# Side-chain requirements for a minibinder against a DUF1795 protein

A β-sheet that mixes aliphatic and polar side chains poses an awkward chemical problem: a partner must cover the greasy patches without stranding the hydroxyls and amides between them. The target, a DUF1795 domain-containing protein from Oxalobacteraceae, presents such a sheet, bordered by a helix and loops. The binder has 77 residues and three helices. All structures and binding effects described here are computed, not measured.

Target sequence: MDYHIEEGSFTVPDGAQDRSINLLILNHGPGGLTLVVTRDQLQEGENLDTFLTRQLRTMASQVKHFQQQDRCEVHLGAAQLPGLQVSTSFRQNGSSIHQRQTVASLGGVAVLLFTLSCASPLTTQQQAYAEVLLASFRASPASLDQP

Starting binder: MSPPKEVYIVLKKETERLVKEAMKKGLSSDESLLKVGAQIADKIGVAIAKDPENKFVYIGVLKQLYEVAAKTIKELQ

In silico complex, binder last:
């Protein structure tokens, strides 16, 4: 089957799982904001909420002082793709990390995850960027056409 | 010891070493951070692919390793 990236495409064996990761060092404000985009799939019977619960439960078991705020339903871009967002904080390896996780549905079991990370609590300006990120998202036609 | 903590311990030492090597070869601070950052990102990507249930923890480790690289650069200047 053809696998597509921004620069082009190439053949991969059928059944390949896309574990692609996009990492951006934004340097937007204090604490050194970074963005990581990951891909995953819902398990049988999962929705966005139960998927996020499973992921956060795993995280909470690995870190210290885990805290999460209430989850918020969000929508991405003009297509209004459904998503779920949460802000978390925790300590590991001797320092604090603050994250804002968004999981977005691509119309089937495929989900796209946006994880903002910062060494300090997100400022109002950094939180505003998180909203710009969601509003600016435009899905490619191939991403919305699930087999 | 958890797999993400093991990854951090190993890659922290490697990050420091790689920064020192890059600076010794005459790379600028920005060039060193970019080069070492790419190598860290590659290794974290593999860790996430092998252990996707810990993805948020590994993403935190990646952020912390970038801070290690930046700190090491400052200490060498």
């Amino acid at each position: 089957m053809d696998y597509h990236i921004e620069e082009g495409s190439f053949t991969v064996p059928d059944g390949a799982q896309d574990r692609s990761i996009n990492l951006l060092i934004l340097n937007h404000g204090p604490g050194g904001l970074t963005l990581v985009v990951t891909r995953d799939q819902l398990q049988e019977g999962e929705n966005l909420d139960t998927f996020l619960t499973r992921q956060l439960r795993t995280m909470a078991s690995q870190v210290k002082h885990f805290q999460q705020q209430d989850r918020c339903e969000v929508h991405l871009g003009a297509a209004q793709l459904p998503g779920l967002q949460v802000s978390t904080s925790f300590r590991q390896n001797g320092s604090s990390i603050h994250q804002r996780q968004t999981v977005a549905s691509l119309g089937g079991v495929a989900v796209l995850l946006f994880t903002l990370s910062c060494a300090s609590p997100l400022t109002t300006q950094q939180q505003a960027y998180a909203e710009v990120l969601l509003a600016s998202f435009r899905a490619s036609p191939a991403s919305l056409d699930q087999p | 010891m958890s797999p993400p903590k093991e990854v951090y311990i190993v890659l922290k030492k490697e990050t420091e070493r790689l920064v020192k090597e890059a600076m010794k070869k005459g790379l600028s601070s920005d060039e060193s951070l970019l080069k070492v950052g790419a190598q860290i990102a590659d290794k974290i990507g593999v860790a996430i692919a092998k252990d996707p249930e810990n993805k948020f923890v590994y993403i935190g480790v990646l952020k912390q390793l970038y801070e290690v690289a930046a700190k090491t650069i400052k200490e060498l200047q």

Each round mutates the incumbent, the best binder so far, and is judged against it.

## Helices 2 and 3 over the sheet

Round 1 changes asparagine 54, valine 57 and isoleucine 59 to serine. Asn54 grazes the target's helix, Val57 rests on target Met59, Gln62 and Val63, and Ile59 covers target Val36 and Thr115. The combination is likely a major setback. No reliable binding mode emerges, perhaps because serine cannot replace the lost nonpolar surface.

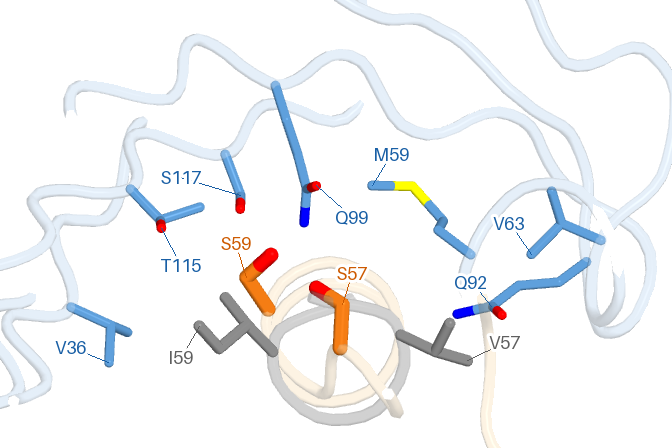
Valine 57 and isoleucine 59 to serine, overlaid on the earlier pose near target Val36, Met59 and Thr115, with old side chains gray, new ones orange and target residues blue. Each close-up shows one of several predicted models, with close polar atoms joined by dashes; the text follows the consensus of the predictions, so the two can differ.

Round 2 changes isoleucine 48 to valine and alanine 49 to isoleucine, at positions touching target Ile21 and Arg19, respectively. The predicted effect on affinity is strongly detrimental. The variant cannot be placed with confidence; shortened reach at 48 or crowding at 49 could be responsible.

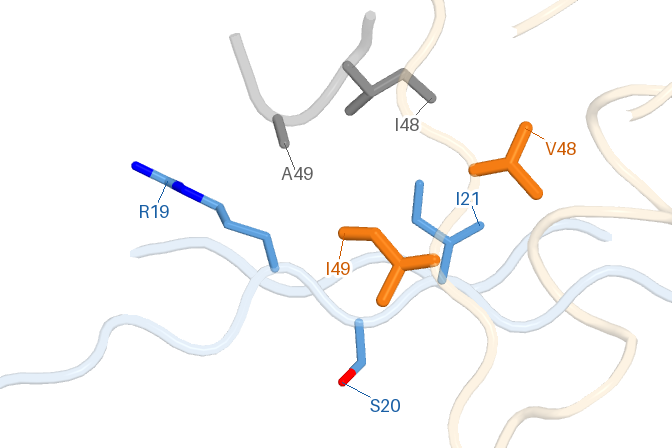
Isoleucine 48 to valine and alanine 49 to isoleucine, overlaid on the earlier pose beside target Arg19 and Ile21.

Round 3 changes glycine 37, which has no steady target contact, to methionine. Modelled engagement intensifies, and the variant becomes the incumbent. Met37 lies against target Leu23 and Ile25, where its flexible, nonpolar chain probably fills space that glycine leaves empty.

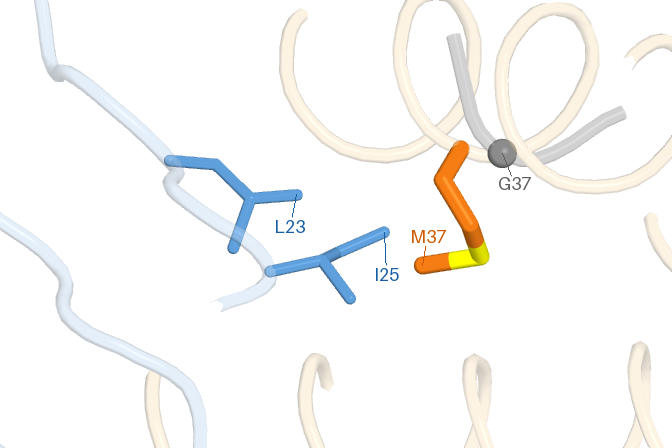
Glycine 37 to methionine, with target Leu23 and Ile25.

Round 4 changes isoleucine 48 to phenylalanine, lysine 63 to arginine and glutamine 64 to serine. In this incumbent, Ile48 only skims target Ile21 and Thr38, Lys63 hydrogen-bonds to the backbone of target Gly31 and Gly32, and Gln64 bonds to target Gln92, Asn93 and Ser95. The set is likely an improvement and is carried forward. Phe48 settles onto Ile21 and Thr38, Arg63 adds bonds to target Thr34 and the Ser117 backbone, and Ser64 keeps only the bond to the Gln92 backbone. The gains plausibly outweigh the losses, though no single mutation can be credited.

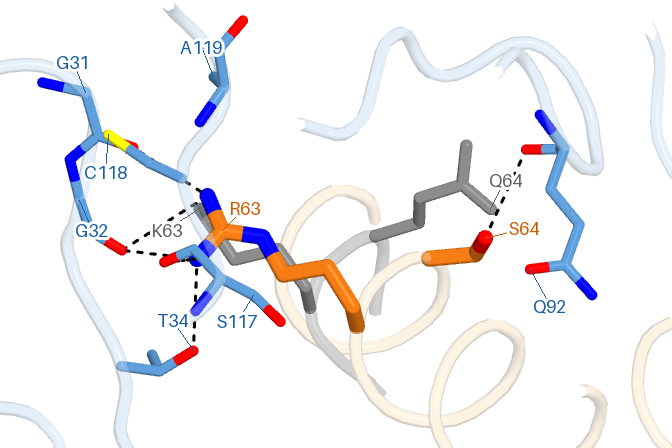
Lysine 63 to arginine and glutamine 64 to serine, with target Gly31, Gly32, Thr34, Gln92 and Ser117.

## Helix 3 and its surroundings

Round 5 changes tyrosine 66 to valine and glutamate 67 to lysine. Tyr66 covers target Ile25, Gly32 and Thr34, while Glu67 is only loosely engaged. The expected effect on affinity is severely detrimental, with no dependable pose. Losing the broad ring is a plausible cause, but the charge reversal may contribute.

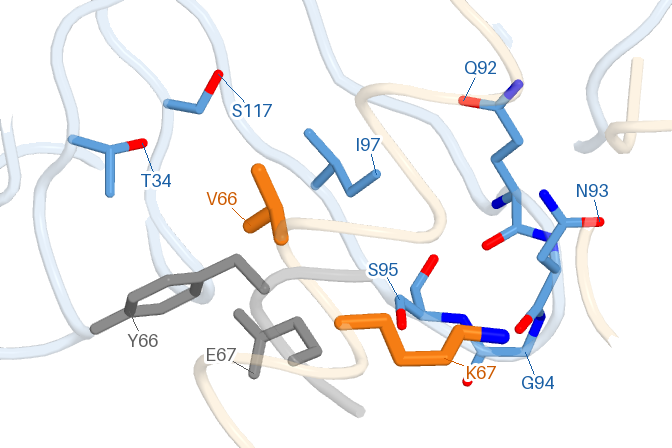
Tyrosine 66 to valine and glutamate 67 to lysine, overlaid on the earlier pose near target Thr34, Ser95 and Ile97.

Round 6 changes isoleucine 59, which sits on target Thr115, to histidine. Predicted engagement wanes sharply, and the model finds no convincing complex. A flat, polar imidazole probably suits this patch of sheet poorly compared with a branched aliphatic chain.

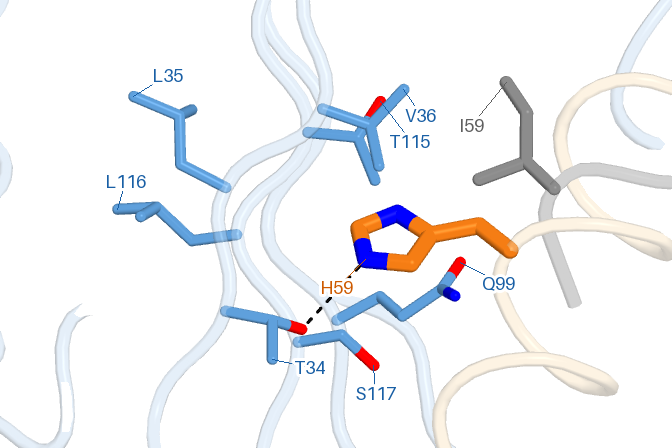
Isoleucine 59 to histidine, with target Val36, Gln99 and Thr115.

Round 7 changes asparagine 54, here hydrogen-bonded to target Gln62, to histidine. This is likely a wash, and the incumbent stays. His54 leans on target Thr58 and Gln62, while binder Ser2 picks up a bond to Gln62, apparently an even trade.

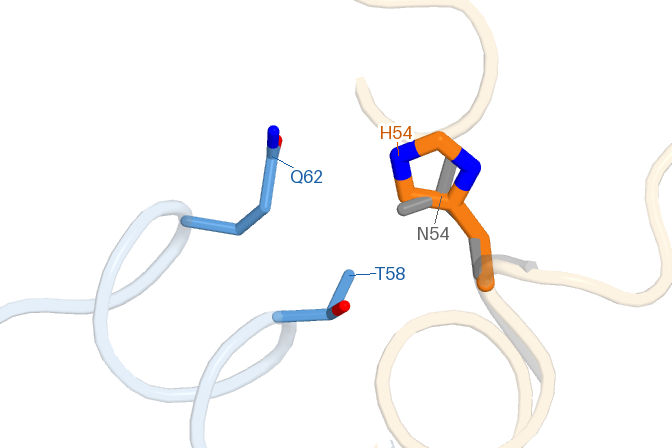
Asparagine 54 to histidine, with target Thr58 and Gln62.

Round 8 changes lysine 5 to glutamate, glycine 45 to valine and alanine 49 to lysine. Lys5 bonds to target Asn93, Gly45 lies loosely over target Arg19 and Ile21, and Ala49 touches Arg19. The computed effect on affinity is strongly detrimental. Val45 reaches Ile21, but Glu5 and Lys49 hardly meet their partners. Lysine may be repelled by Arg19, or valine may wedge the surfaces apart.

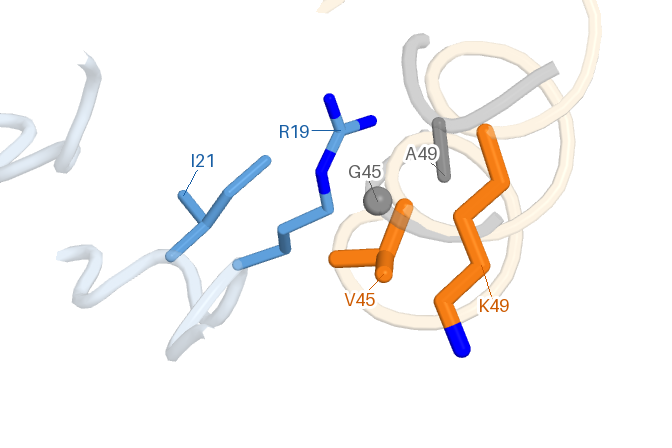
Glycine 45 to valine and alanine 49 to lysine, with target Arg19 and Ile21.

Round 9 changes lysine 55 to isoleucine. The lysine forms a salt bridge with target Asp40 and a hydrogen bond to the target's Arg39 backbone. Engagement is predicted to wane, so the lysine is kept. Ile55 contacts target Thr38, Asp40, Gln55 and Leu113, but this packing seems not to repay covering a carboxylate without a counter-charge.

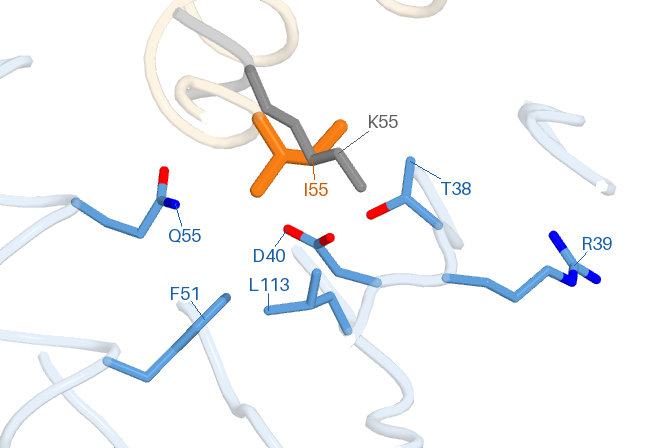
Lysine 55 to isoleucine, with target Thr38, Arg39, Asp40 and Leu113.

## The loops at the rim

Round 10 changes leucine 34 to alanine and arginine 63 to tyrosine. Leu34 touches target Ile25, and Arg63 bonds to target Thr34 and the backbone of Gly31, Gly32 and Ser117. The pair is likely an improvement and enters the incumbent. Tyr63 spreads over target Thr34, Ile97, Ser117, Cys118 and Ala119, bonding to the Gly32 and Ala119 backbone. Ala34 nearly loses Ile25, while binder Asp30 and Leu33 gain target His28. A ring that both packs and hydrogen-bonds may explain the gain, but neither mutation is tested alone.

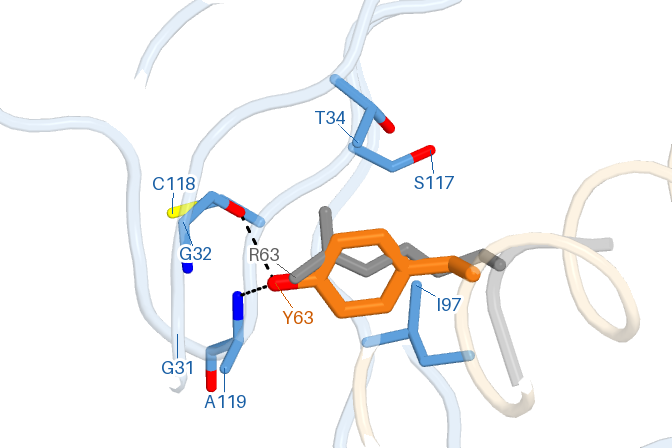
Arginine 63 to tyrosine, with target Gly32, Thr34, Ile97, Ser117 and Ala119.

Round 11 changes tyrosine 8 to glutamine, glutamate 67 to tyrosine and alanine 70 to leucine. Tyr8 rests on target Asn93, Glu67 bonds to the target's Gly31 backbone, and Ala70 sits against target Gly29 and Pro30. The predicted effect on affinity is markedly detrimental. Gln8 touches target Gln92 and Asn93, Tyr67 trades the bond for contact with target Ala119, and Leu70 makes no lasting contact. The larger side chains may keep helix 3 from fitting closely against this loop.

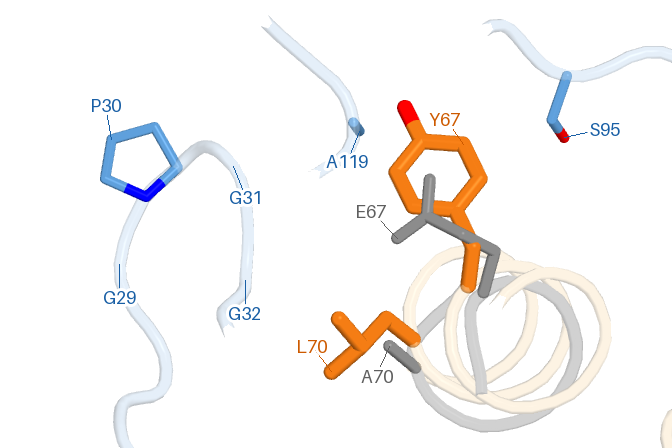
Glutamate 67 to tyrosine and alanine 70 to leucine, with target Gly29, Pro30, Gly31 and Ala119.

Round 12 changes only lysine 5, now barely in reach of target Asn93, to glutamate. Modelled engagement persists essentially unchanged, and the incumbent stands. Glu5 is equally peripheral, which suggests that the loss in round 8 stems mainly from position 45 or 49.

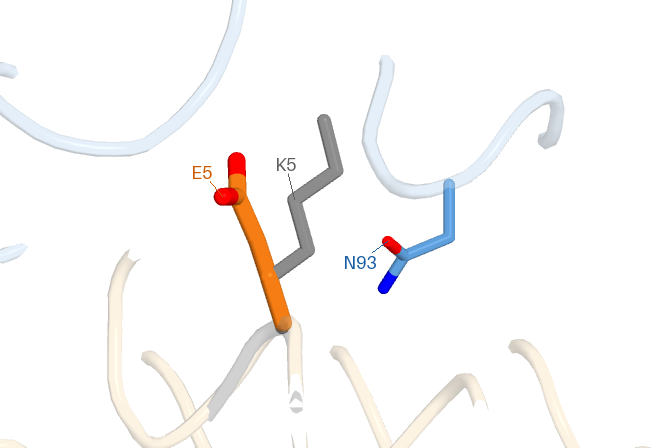
Lysine 5 to glutamate, with target Asn93.

## Across the sheet and its borders

Round 13 changes serine 2 to valine, alanine 49 to glycine and leucine 62 to glutamine. Ser2 grazes target Gln62, Ala49 touches target Arg19, and Leu62 lies on target Leu23. Together these are likely a major setback, leaving no trustworthy pose. An amide is a poor partner for leucine, and glycine may loosen helix 2, but the causes cannot be separated.

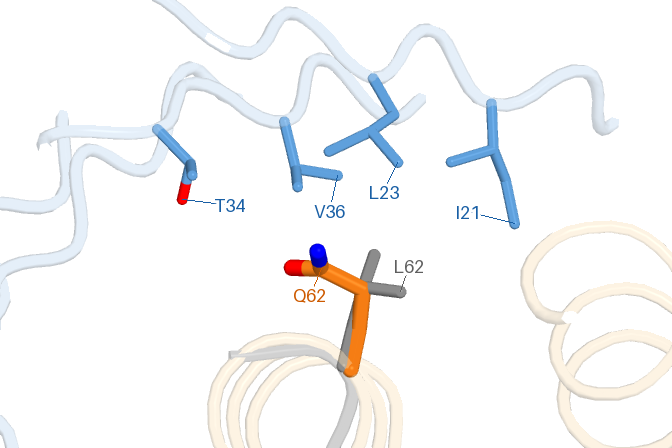
Leucine 62 to glutamine, with target Ile21, Leu23, Thr34 and Val36.

Round 14 changes isoleucine 59 to phenylalanine and glycine 60 to glutamine. Ile59 covers target Val36 and Thr115, and Gly60 lightly faces target Gln92, Ile97 and Gln99. The expected effect on affinity is strongly detrimental, and the docking is uncertain. Either larger side chain could lift the helix off the sheet. With rounds 1 and 6, this suggests that position 59 is particular about shape as well as polarity.

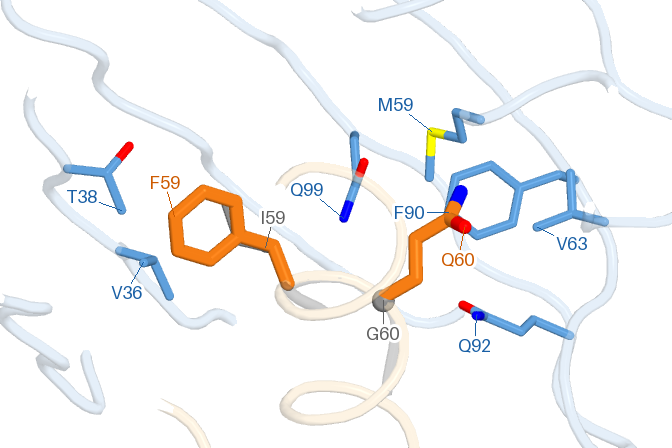
Isoleucine 59 to phenylalanine and glycine 60 to glutamine, overlaid on the earlier pose near target Val36, Gln92 and Gln99.

Round 15 changes valine 57 to leucine, serine 64 to phenylalanine and lysine 71 to leucine. Val57 touches target Met59 and Gln62, both it and Ser64 hydrogen-bond to target Gln92, and Lys71 rests on target Pro30. Predicted engagement wanes, and the variant is dropped. Leu57 retains only Gln62, Phe64 meets target Asn93, and Leu71 stays on Pro30. The lost bonds to Gln92 and packing on Met59 may account for the decline.

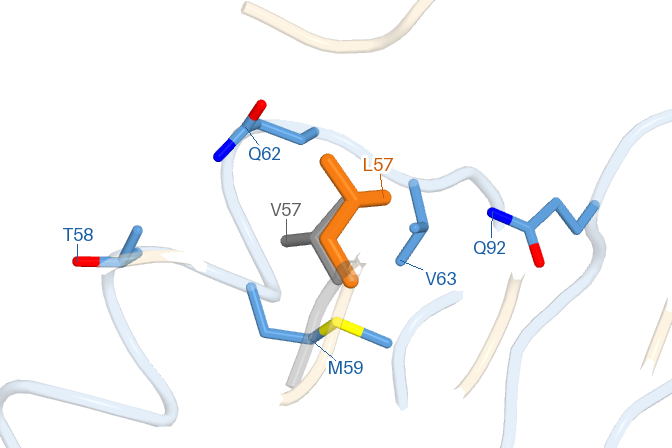
Valine 57 to leucine, with target Met59, Gln62 and Gln92.

Round 16 changes glycine 45 to valine and phenylalanine 56 to leucine. Gly45 skims target Arg19 and Ile21, while Phe56 nestles between the target's helix (Leu52, Gln55, Leu56, Met59) and sheet (Gln101, Leu113). The pair is likely a large setback. Val45 again reaches Ile21, but the new leucine loses Leu52, Gln101 and Leu113. It probably underfills the pocket, although Val45, also present in round 8, may share the blame.

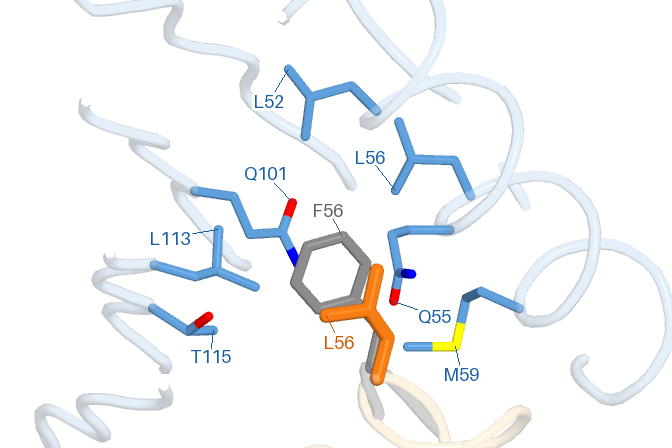
Phenylalanine 56 to leucine, with target Leu52, Leu56, Met59, Gln101 and Leu113.

Round 17 changes phenylalanine 56, seated in that same pocket, to glutamine. The computed effect on affinity is strongly detrimental. Of the ring's partners, the glutamine keeps only target Met59, and new hydrogen bonds elsewhere do not compensate. This isolated mutation suggests that the pocket needs a large, nonpolar occupant.

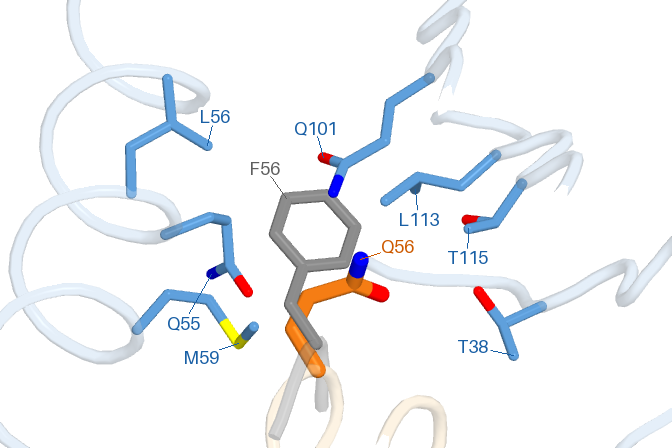
Phenylalanine 56 to glutamine, with target Leu56, Met59, Gln101 and Leu113.

Round 18 changes leucine 62 to phenylalanine and lysine 71 to alanine, at positions touching target Leu23 and Pro30, respectively. Modelled engagement wanes, and the incumbent remains. Phe62 keeps Leu23 and adds target Thr34, but Ala71 lets go of Pro30, and binder Leu33 and Met37 lose contacts. The ring may displace helix 2, though the shorter residue at 71 could also matter.

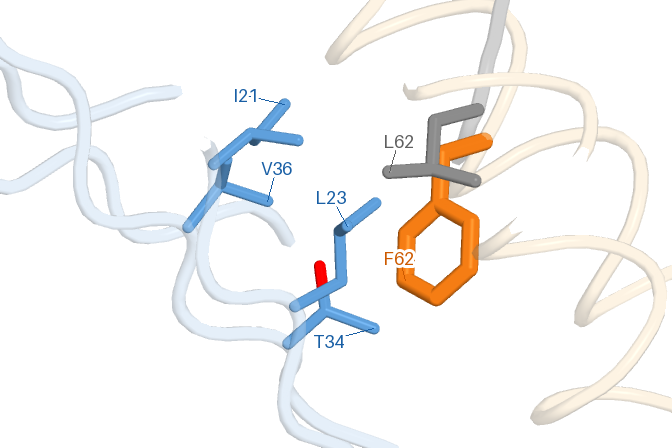
Leucine 62 to phenylalanine, with target Leu23, Thr34 and Val36.

Round 19 changes alanine 34, which only brushes target Ile25, to aspartate. The mutation is likely an improvement and is adopted. Asp34 rests against target His28 and hydrogen-bonds to it. A carboxylate at this edge probably offers the imidazole a polar partner that neither leucine nor alanine can supply.

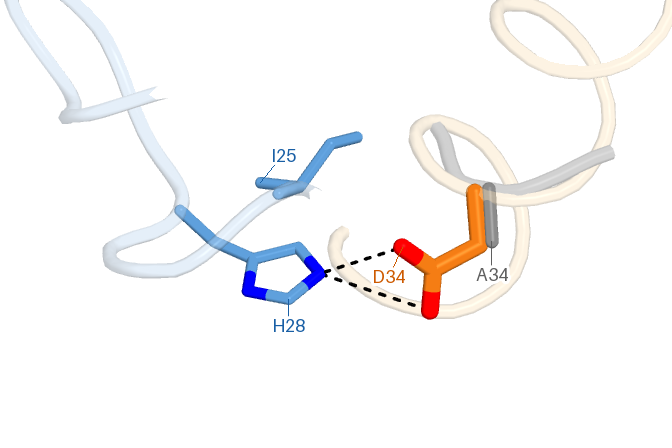
Alanine 34 to aspartate, with target Ile25 and His28.

## The assembled interface

The round 19 design is the best overall, predicted to bind far better than the starting binder and with a confidently modelled interface. Its new residues are Asp34, Met37, Phe48, Tyr63 and Ser64.

Final binder: MSPPKEVYIVLKKETERLVKEAMKKGLSSDESLDKVMAQIADKIGVAFAKDPENKFVYIGVLYSLYEVAAKTIKELQ

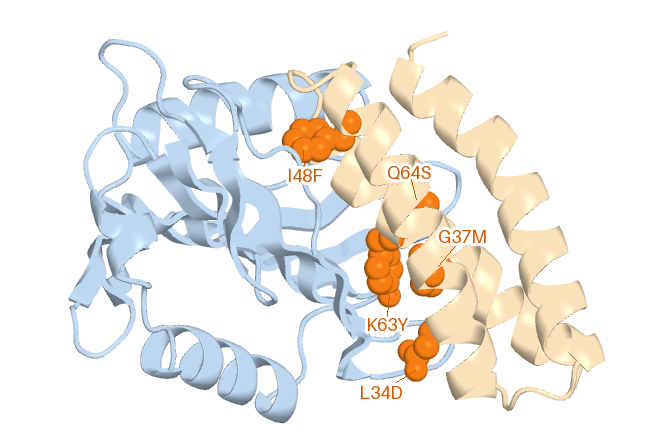
The final complex, with the target pale blue, the binder pale orange and side chains that differ from the start as orange spheres.

The predictions favor a nonpolar center on the binder, with polar partners at its edges. Single mutations give the firmest guidance: an aromatic ring at 56 for the pocket between the target's helix and sheet, isoleucine at 59 over target Val36 and Thr115, and methionine at 37 on target Leu23 and Ile25. At the edges, they support a positive charge at 55 for target Asp40 and aspartate at 34 for target His28.

Combined mutations more tentatively favor binder Phe48, Tyr63 and Tyr66 for broad coverage, Val57 and Leu62 for fitted packing, and a small polar residue at 64 near target Gln92. Binder positions 5 and 54 tolerate the replacements tested alone. The predictions argue against polar side chains at 56 or 59, removal of the salt bridge at 55 and, less certainly, added bulk at 45, 49, 60 or 70, where the binder's small residues lie close to the target.